Engineer: What surface does the binder cover on this target, a DUF6457 domain-containing protein from Corynebacterium?

Analyst: Mainly two helical stretches, both rich in charged side chains. The binder is a nanobody. All structures and binding changes here are computed, and no measurement confirms them.

Engineer: The target sequence is: MSDKKNTDAEITSAHAWLEAVSAEFDADPQFIRSLTRELLDLTKHVAHGPSRPAAPLTAFLVGVAAGKKLSGEESTEEAATATREKIDAVEALLTRYQGGAHRTNEEQNS

The starting nanobody, numbered sequentially like the target, is: QVQLQESGGGLVQPGGSLRLSCAASGRIDDSAKMSWFRQAPGKEREFVAVAIWRSGRIFYADSVQGRFTVSRDDAKNTVYLQMNSLKPEDTAVYYCAISAKDDDGDYYLYWGQGTQVTVSS

Predicted starting complex, target first:
Amino acid sequence: MSDKKNTDAEITSAHAWLEAVSAEFDADPQFIRSLTRELLDLTKHVAHGPSRPAAPLTAFLVGVAAGKKLSGEESTEEAATATREKIDAVEALLTRYQGGAHRTNEEQNS
Amino acid sequence: QVQLQESGGGLVQPGGSLRLSCAASGRIDDSAKMSWFRQAPGKEREFVAVAIWRSGRIFYADSVQGRFTVSRDDAKNTVYLQMNSLKPEDTAVYYCAISAKDDDGDYYLYWGQGTQVTVSS
Repeated sequence: MSDKKNTDAEITSAHAWLEAVSAEFDADPQFIRSLTRELLDLTKHVAHGPSRPAAPLTAFLVGVAAGKKLSGEESTEEAATATREKIDAVEALLTRYQGGAHRTNEEQNS
Repeated sequence: QVQLQESGGGLVQPGGSLRLSCAASGRIDDSAKMSWFRQAPGKEREFVAVAIWRSGRIFYADSVQGRFTVSRDDAKNTVYLQMNSLKPEDTAVYYCAISAKDDDGDYYLYWGQGTQVTVSS
């Protein structure tokens, strides 16, 4: 990703922090770097939909579910791909949950 | 601002096929999810399918798995629901919905007006 969003300083700080976290676990920082956009989008969907406090907890559950499917022999890209599959499954669940939990149609035209 | 318009509903015999369309006006970014729901008289609205825009993955409700297929035409900003092997219990108003992020990063949920599908002899 290029160096630019409206919050470039905050994104730069996030990358630096996540590199430090990755180093603490002997993990390749490219793993979380490659998933950052998808995870941020997921947490915004959860916070806007069912619950704001559930947003980080959902991301945690995604990590656990993805980790259970990894043998440890995967390349960083393979691990990221497997994790994206879990993210997509939760995005589909959110759609089912929101439709079943009934949302007001007035939000279409706020 | 996204607006959705469904079309393609109608009356069809059991075992028949129908293709629904959902045309979106406005820009759809990679974070979008586009979905189909249906609501039969006297019942709660029911999930049918969702397409994850970024990955292209599509998820289906168990009741339609193997009979319904979602596809998309990015040039026309249109999503299709191909419905095969239709049964009377598929009778419902079918709605298209989209969850999309605007330029400010806020998420909006938009619904179409619905199109009636009736499966009857």

One mutant has I to R at position 52, R to L at 54 and L to R at 109. In the binder's CDR2, I52 rests against target D88 and E91, and R54 forms a salt bridge with target D41; its CDR3 L109 grazes target R103. Is predicted binding better?

Analyst: No, far worse, with no reliable pose. Losing a nonpolar contact and a charge pair together may be responsible.

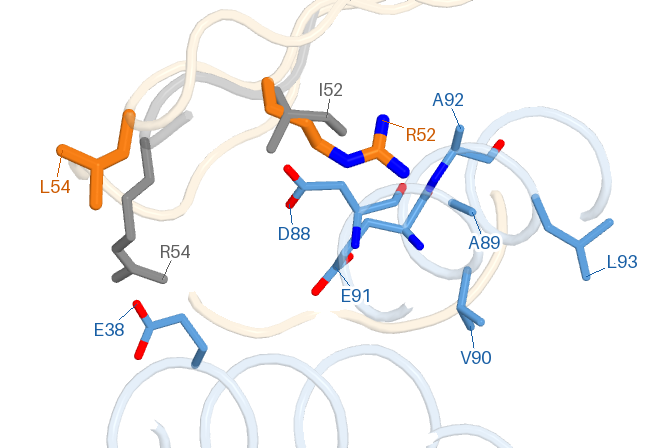
I to R at 52 and R to L at 54, overlaid on the starting pose near target E38, D88 and E91, with old side chains gray, new ones orange and target residues blue. Each close-up shows one of several predicted models, with close polar atoms joined by dashes; the discussion ignores those that don't recur across predictions.

Engineer: Take F to W at position 59 and G to W at 105. The binder's CDR2 F59 lies on target D88, A89 and A92; its CDR3 G105 brushes target K44. Is this a weaker binder?

Analyst: Yes, predicted to be far weaker, without a dependable pose. Either large ring could be hard to accommodate.

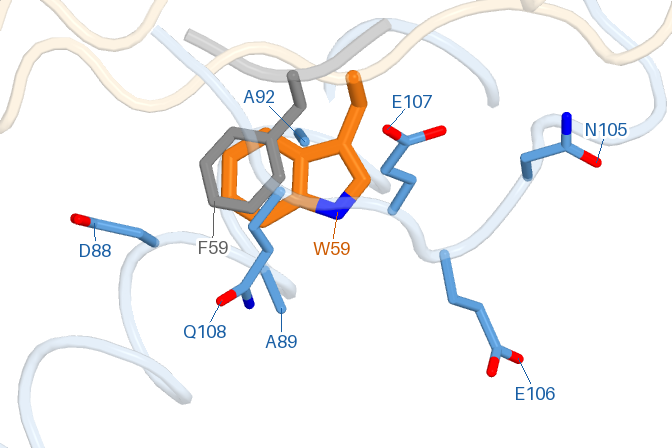
F to W at 59, with target D88, A89 and A92.

Engineer: Consider S to E at position 55, R to Y at 57 and Y to W at 107. Binder S55 hydrogen-bonds to target D88, binder R57 pairs with that same acid, and binder Y107 contacts target K44, H45 and H48. Does it bind more tightly?

Analyst: No, much less tightly in the prediction, and its placement is uncertain. Removing a positive charge and adding a negative one beside target D88 plausibly hurts.

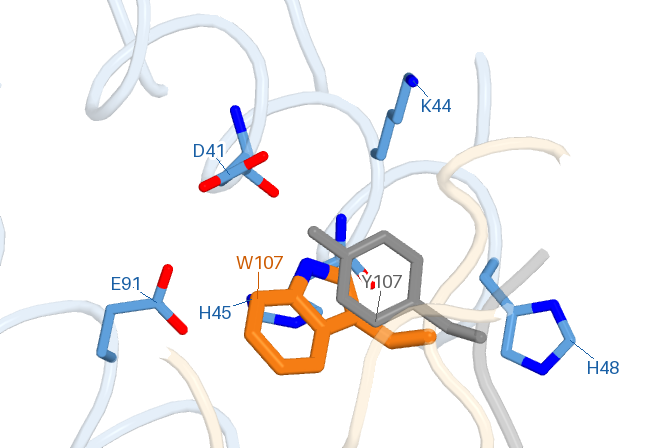
Y to W at 107, overlaid on the starting pose near target K44, H45 and H48.

Engineer: What about S to Y at position 35, in CDR1 just touching target T95, with S to Q at 55, the hydrogen-bond partner of target D88? Does it outperform the current lead?

Analyst: It is predicted to underperform badly, with no trustworthy pose. Both small serines may occupy spaces that larger side chains cannot.

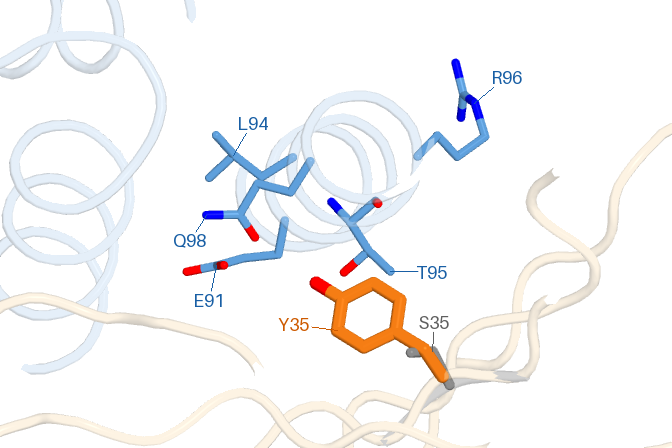
S to Y at 35, overlaid on the starting pose near target E91, L94 and T95.

Engineer: Now S to P at position 31, F to L at 59 and G to Y at 105. Binder S31, in CDR1, skims target D41 and H45; the others contact the target's alanines and K44, respectively. Is this a downgrade?

Analyst: Yes, a large predicted downgrade, with no settled pose. Adding proline or removing glycine restricts a backbone and might distort these loops.

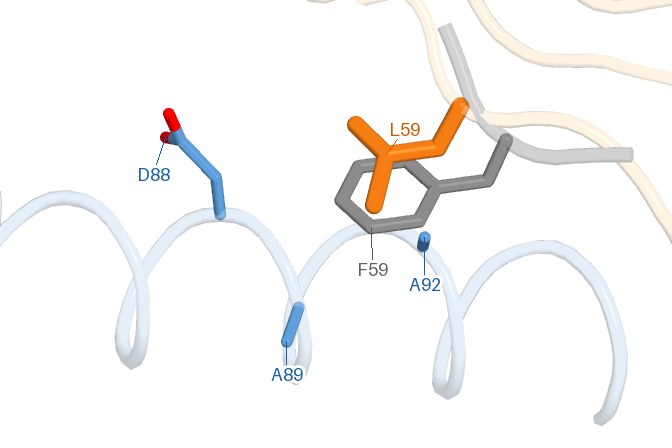
F to L at 59, with target D88, A89 and A92.

Engineer: Is binding better with R to Q at position 54 and F to Y at 59? The arginine contacts target E38 and D41, and the ring covers target A89 and A92.

Analyst: The prediction is far worse, and no clear pose emerges. Glutamine cannot form a salt bridge and tyrosine adds a hydroxyl near nonpolar surface; either could matter.

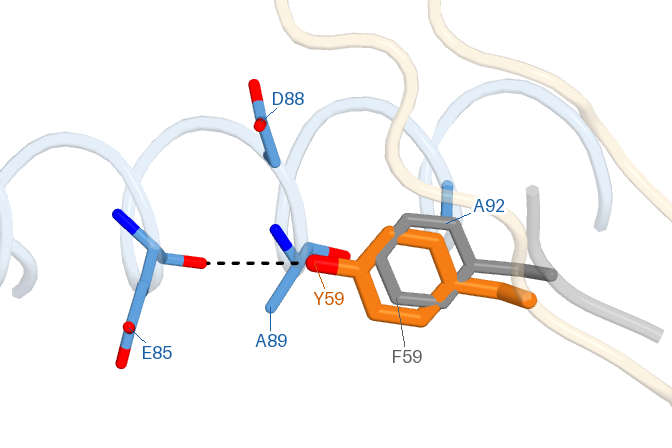
F to Y at 59, with target D88, A89 and A92.

Engineer: Do F to S at position 59 and Y to F at 107 weaken binding? Those rings sit on the target's alanines and its K44, H45 and H48 patch, respectively.

Analyst: Yes, it is predicted to be weaker, and the pose shifts. Binder S59 only grazes target A92 and R96, while binder F107 meets target D41 and H45. Binder R54 trades target D41 for D88, and binder D106 pairs with target K44. The new contacts apparently don't make up for lost packing.

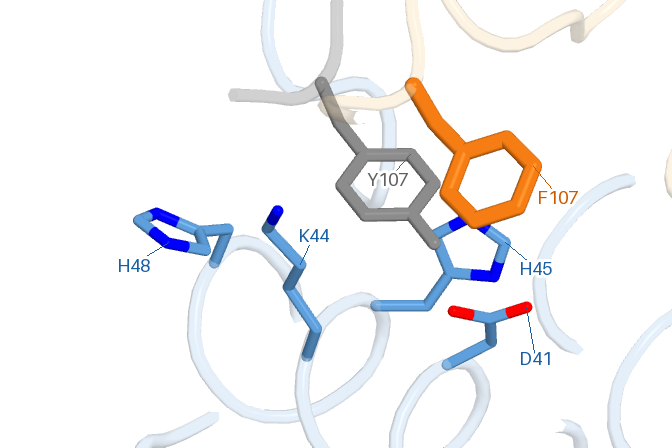
Y to F at 107, with target D41, K44, H45 and H48.

Engineer: Try R to Y at position 57, F to Y at 59 and G to F at 105. They replace contacts with target E85 and D88, the alanines, and K44, respectively. Tighter than the current lead?

Analyst: No, modelled binding is far looser, and the pose is unresolved. Tyrosine gives up the charge pairing with target D88, one possible cause among three edits.

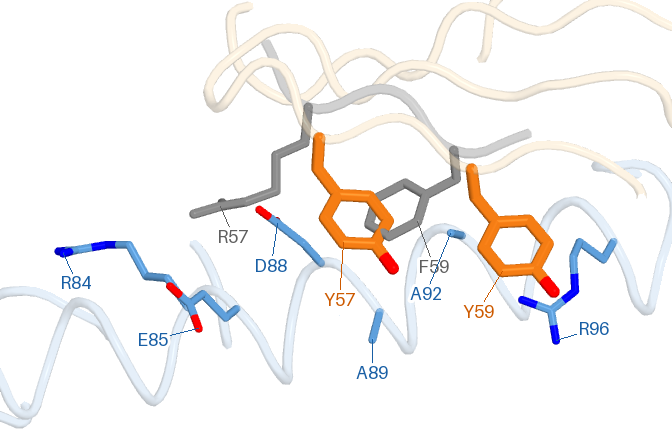
R to Y at 57 and F to Y at 59, with target E85, D88, A89 and A92.

Engineer: Does I to G at position 52 with G to V at 105 outperform the current lead? The isoleucine lies against target D88 and E91, the glycine near target K44.

Analyst: It falls far short in the prediction, with no convincing pose. Glycine could leave a cavity at 52, while branched valine could strain CDR3.

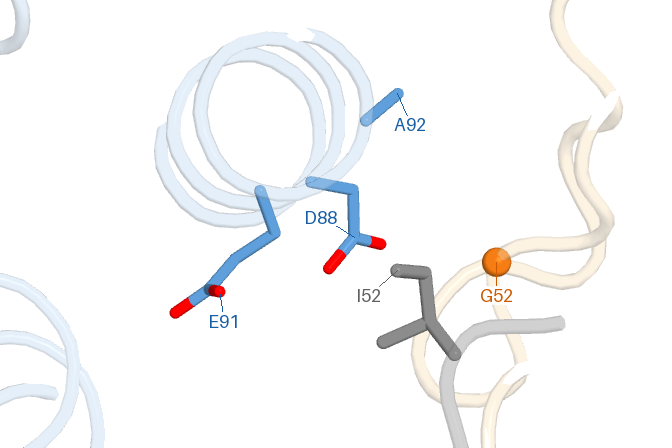
I to G at 52, with target D88, E91 and A92.

Engineer: Take S to K at position 31, which skims target D41 and H45, and S to N at 99, a CDR3 residue without steady contact. Is that a downgrade?

Analyst: No, a predicted upgrade, and it becomes the current lead. Binder K31 forms a salt bridge with target D41, and binder N99 hydrogen-bonds to target T95 and Q98. Binder Y107 gains a backbone hydrogen bond to target Q98, though binder F47 leaves target T95. The longer side chains probably reach polar partners the serines miss; their separate contributions are unknown.

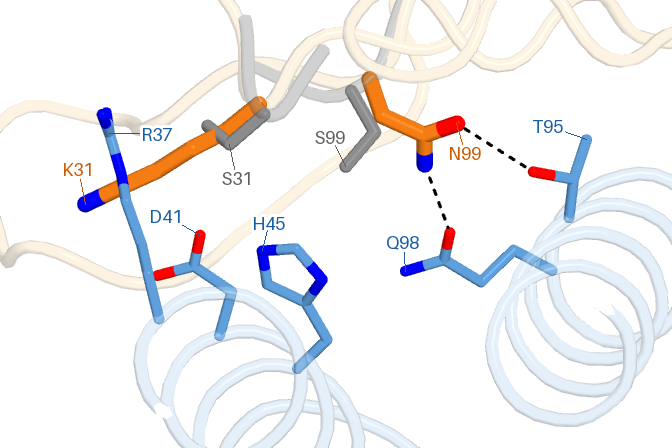
S to K at 31 and S to N at 99, with target D41, T95 and Q98.

Engineer: Next come D to S at position 29, K to D at 101 and Y to W at 107. In this lead, the first two lack steady contacts, and the tyrosine touches target H45 and Q98. Is binding better?

Analyst: Better, yes, by prediction, and all three edits carry forward. Binder W107 keeps the same partners, and neither S29 nor D101 gains one. Binder R54 loses its bridge to target D41, and binder D106 its hydrogen bond to target H48. The contacts don't explain the gain.

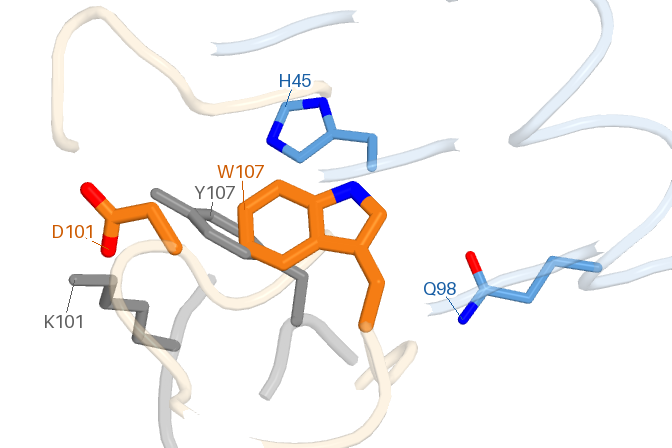
Y to W at 107 and K to D at 101, with target H45 and Q98.

Engineer: Do D to N at position 106 and Y to P at 108 make a weaker binder? These CDR3 residues lightly touch target H48, and target Q98 and N109, respectively.

Analyst: No, a stronger one computationally, so this is now the current lead. Both still make only glancing contact, but binder R54 regains its bridge to target D41. Proline may steady the loop, though the edits aren't separated.

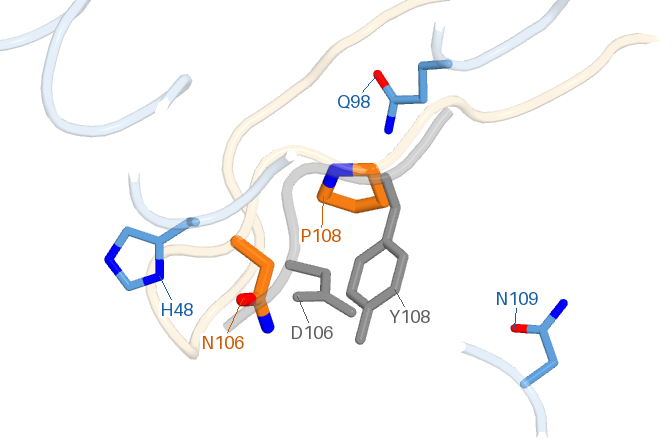
Y to P at 108 and D to N at 106, with target H48, Q98 and N109.

Engineer: Consider V to P at position 50, R to W at 54 and G to K at 105. Binder V50 sits on target A92 and T95, R54 bridges target E38 and D41, and G105 brushes target K44 and H48. Does it bind more tightly?

Analyst: No, far less tightly as modelled, with no credible pose. Tryptophan forfeits both charge pairs, and proline could disturb the backbone at 50.

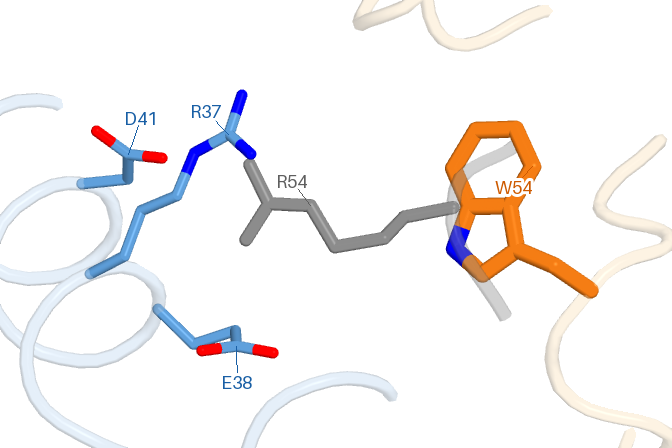
R to W at 54, overlaid on the lead's pose near target R37, E38 and D41.

Engineer: How about I to Y at position 52, R to Y at 57 and L to Y at 109? These contact target D88 and E91, E85 and D88, and Q98, respectively. Does it outperform the current lead?

Analyst: It is expected to underperform greatly, and cannot be placed reliably. Removing two salt bridges at 57 is a likely cost.

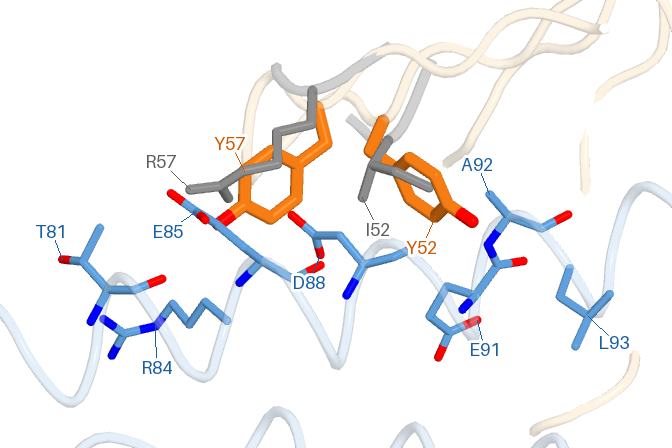
R to Y at 57 and I to Y at 52, overlaid on the lead's pose near target E85, D88 and E91.

Engineer: Is F to V at position 59 with W to N at 107 a downgrade? The first ring covers target D88, A89 and A92; the second touches target H45.

Analyst: No, essentially a lateral move in the prediction, so the lead stays. Binder V59 retains only target A92, and binder N107 keeps target H45 and the backbone bond to Q98. Binder F37 gains target R96 and binder D101 hydrogen-bonds to target H45, while binder I52 loses target E91. Neither ring seems indispensable here.

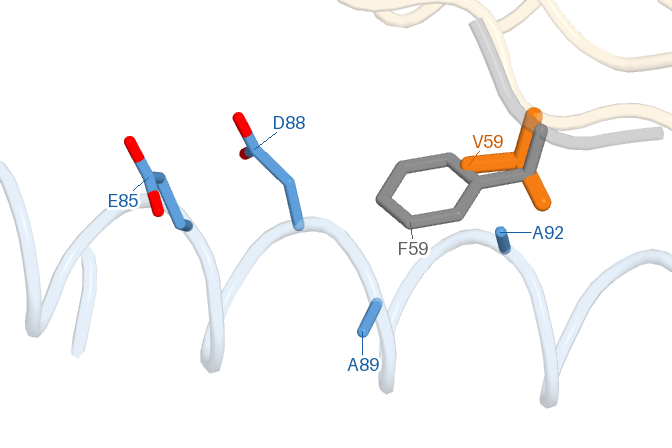
F to V at 59, with target D88, A89 and A92.

Engineer: Is binding better with I to F at position 52, G to S at 105 and P to A at 108? The isoleucine contacts target D88 and E91; the others graze target K44 and H48, and Q98, respectively.

Analyst: No, it is predicted to be far worse. Binder F52 adds target A92, and S105 and A108 remain peripheral. Binder W107 gains packing, but the bonds from binder R54 to target D41 and binder N99 to target T95 disappear. Extra bulk or altered loop shape may displace these polar contacts.

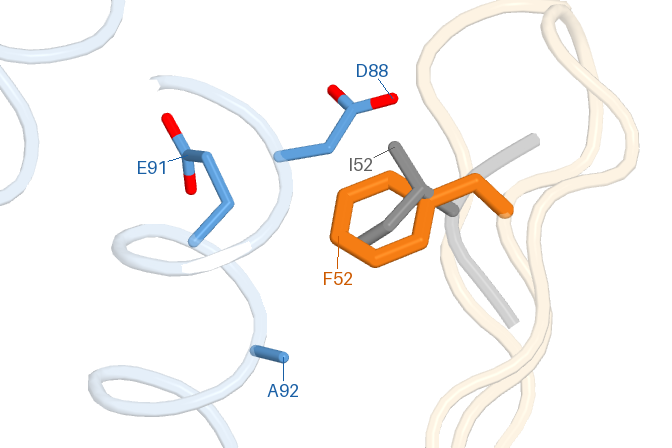
I to F at 52, with target D88, E91 and A92.

Engineer: Which design is best overall?

Analyst: The lead carrying S29, K31, N99, D101, W107, N106 and P108. It is predicted to bind far better than the start, with moderate confidence in its interface: QVQLQESGGGLVQPGGSLRLSCAASGRISDKAKMSWFRQAPGKEREFVAVAIWRSGRIFYADSVQGRFTVSRDDAKNTVYLQMNSLKPEDTAVYYCAINADDDDGNWPLYWGQGTQVTVSS

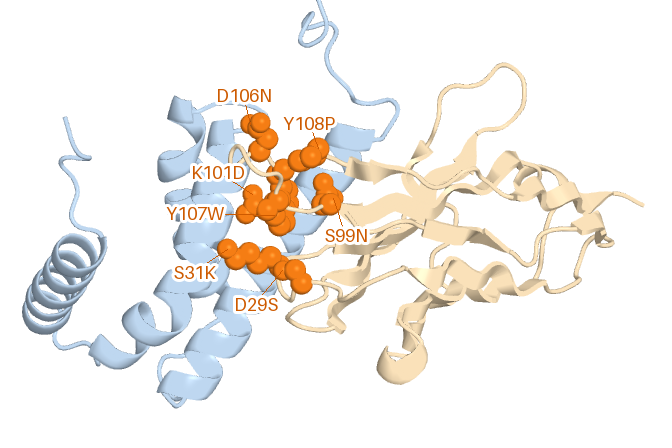
The final complex, with the target pale blue, the binder pale orange and changed side chains as orange spheres.

Engineer: What does this target want from a binder?

Analyst: The predictions favor positive side chains facing its acids: binder K31 at target D41, K33 at E91, R54 at E38 and D41, and R57 at E85 and D88. In the final model, binder D30 and D101 also pair with target R37 and K44. Small polar side chains supply hydrogen bonds, binder S55 to target D88 and binder N99 to target T95 and Q98. Nonpolar binder residues F37, V50, I52 and F59 cover the helix from target D88 to G99, while position 107 meets target H45 with either tryptophan or asparagine.

They argue against removing the binder's arginines at 54 and 57, enlarging S55, or replacing I52 or G105. Every mutant doing so is predicted to fare far worse, though each carries several edits, so no single one is established as the cause.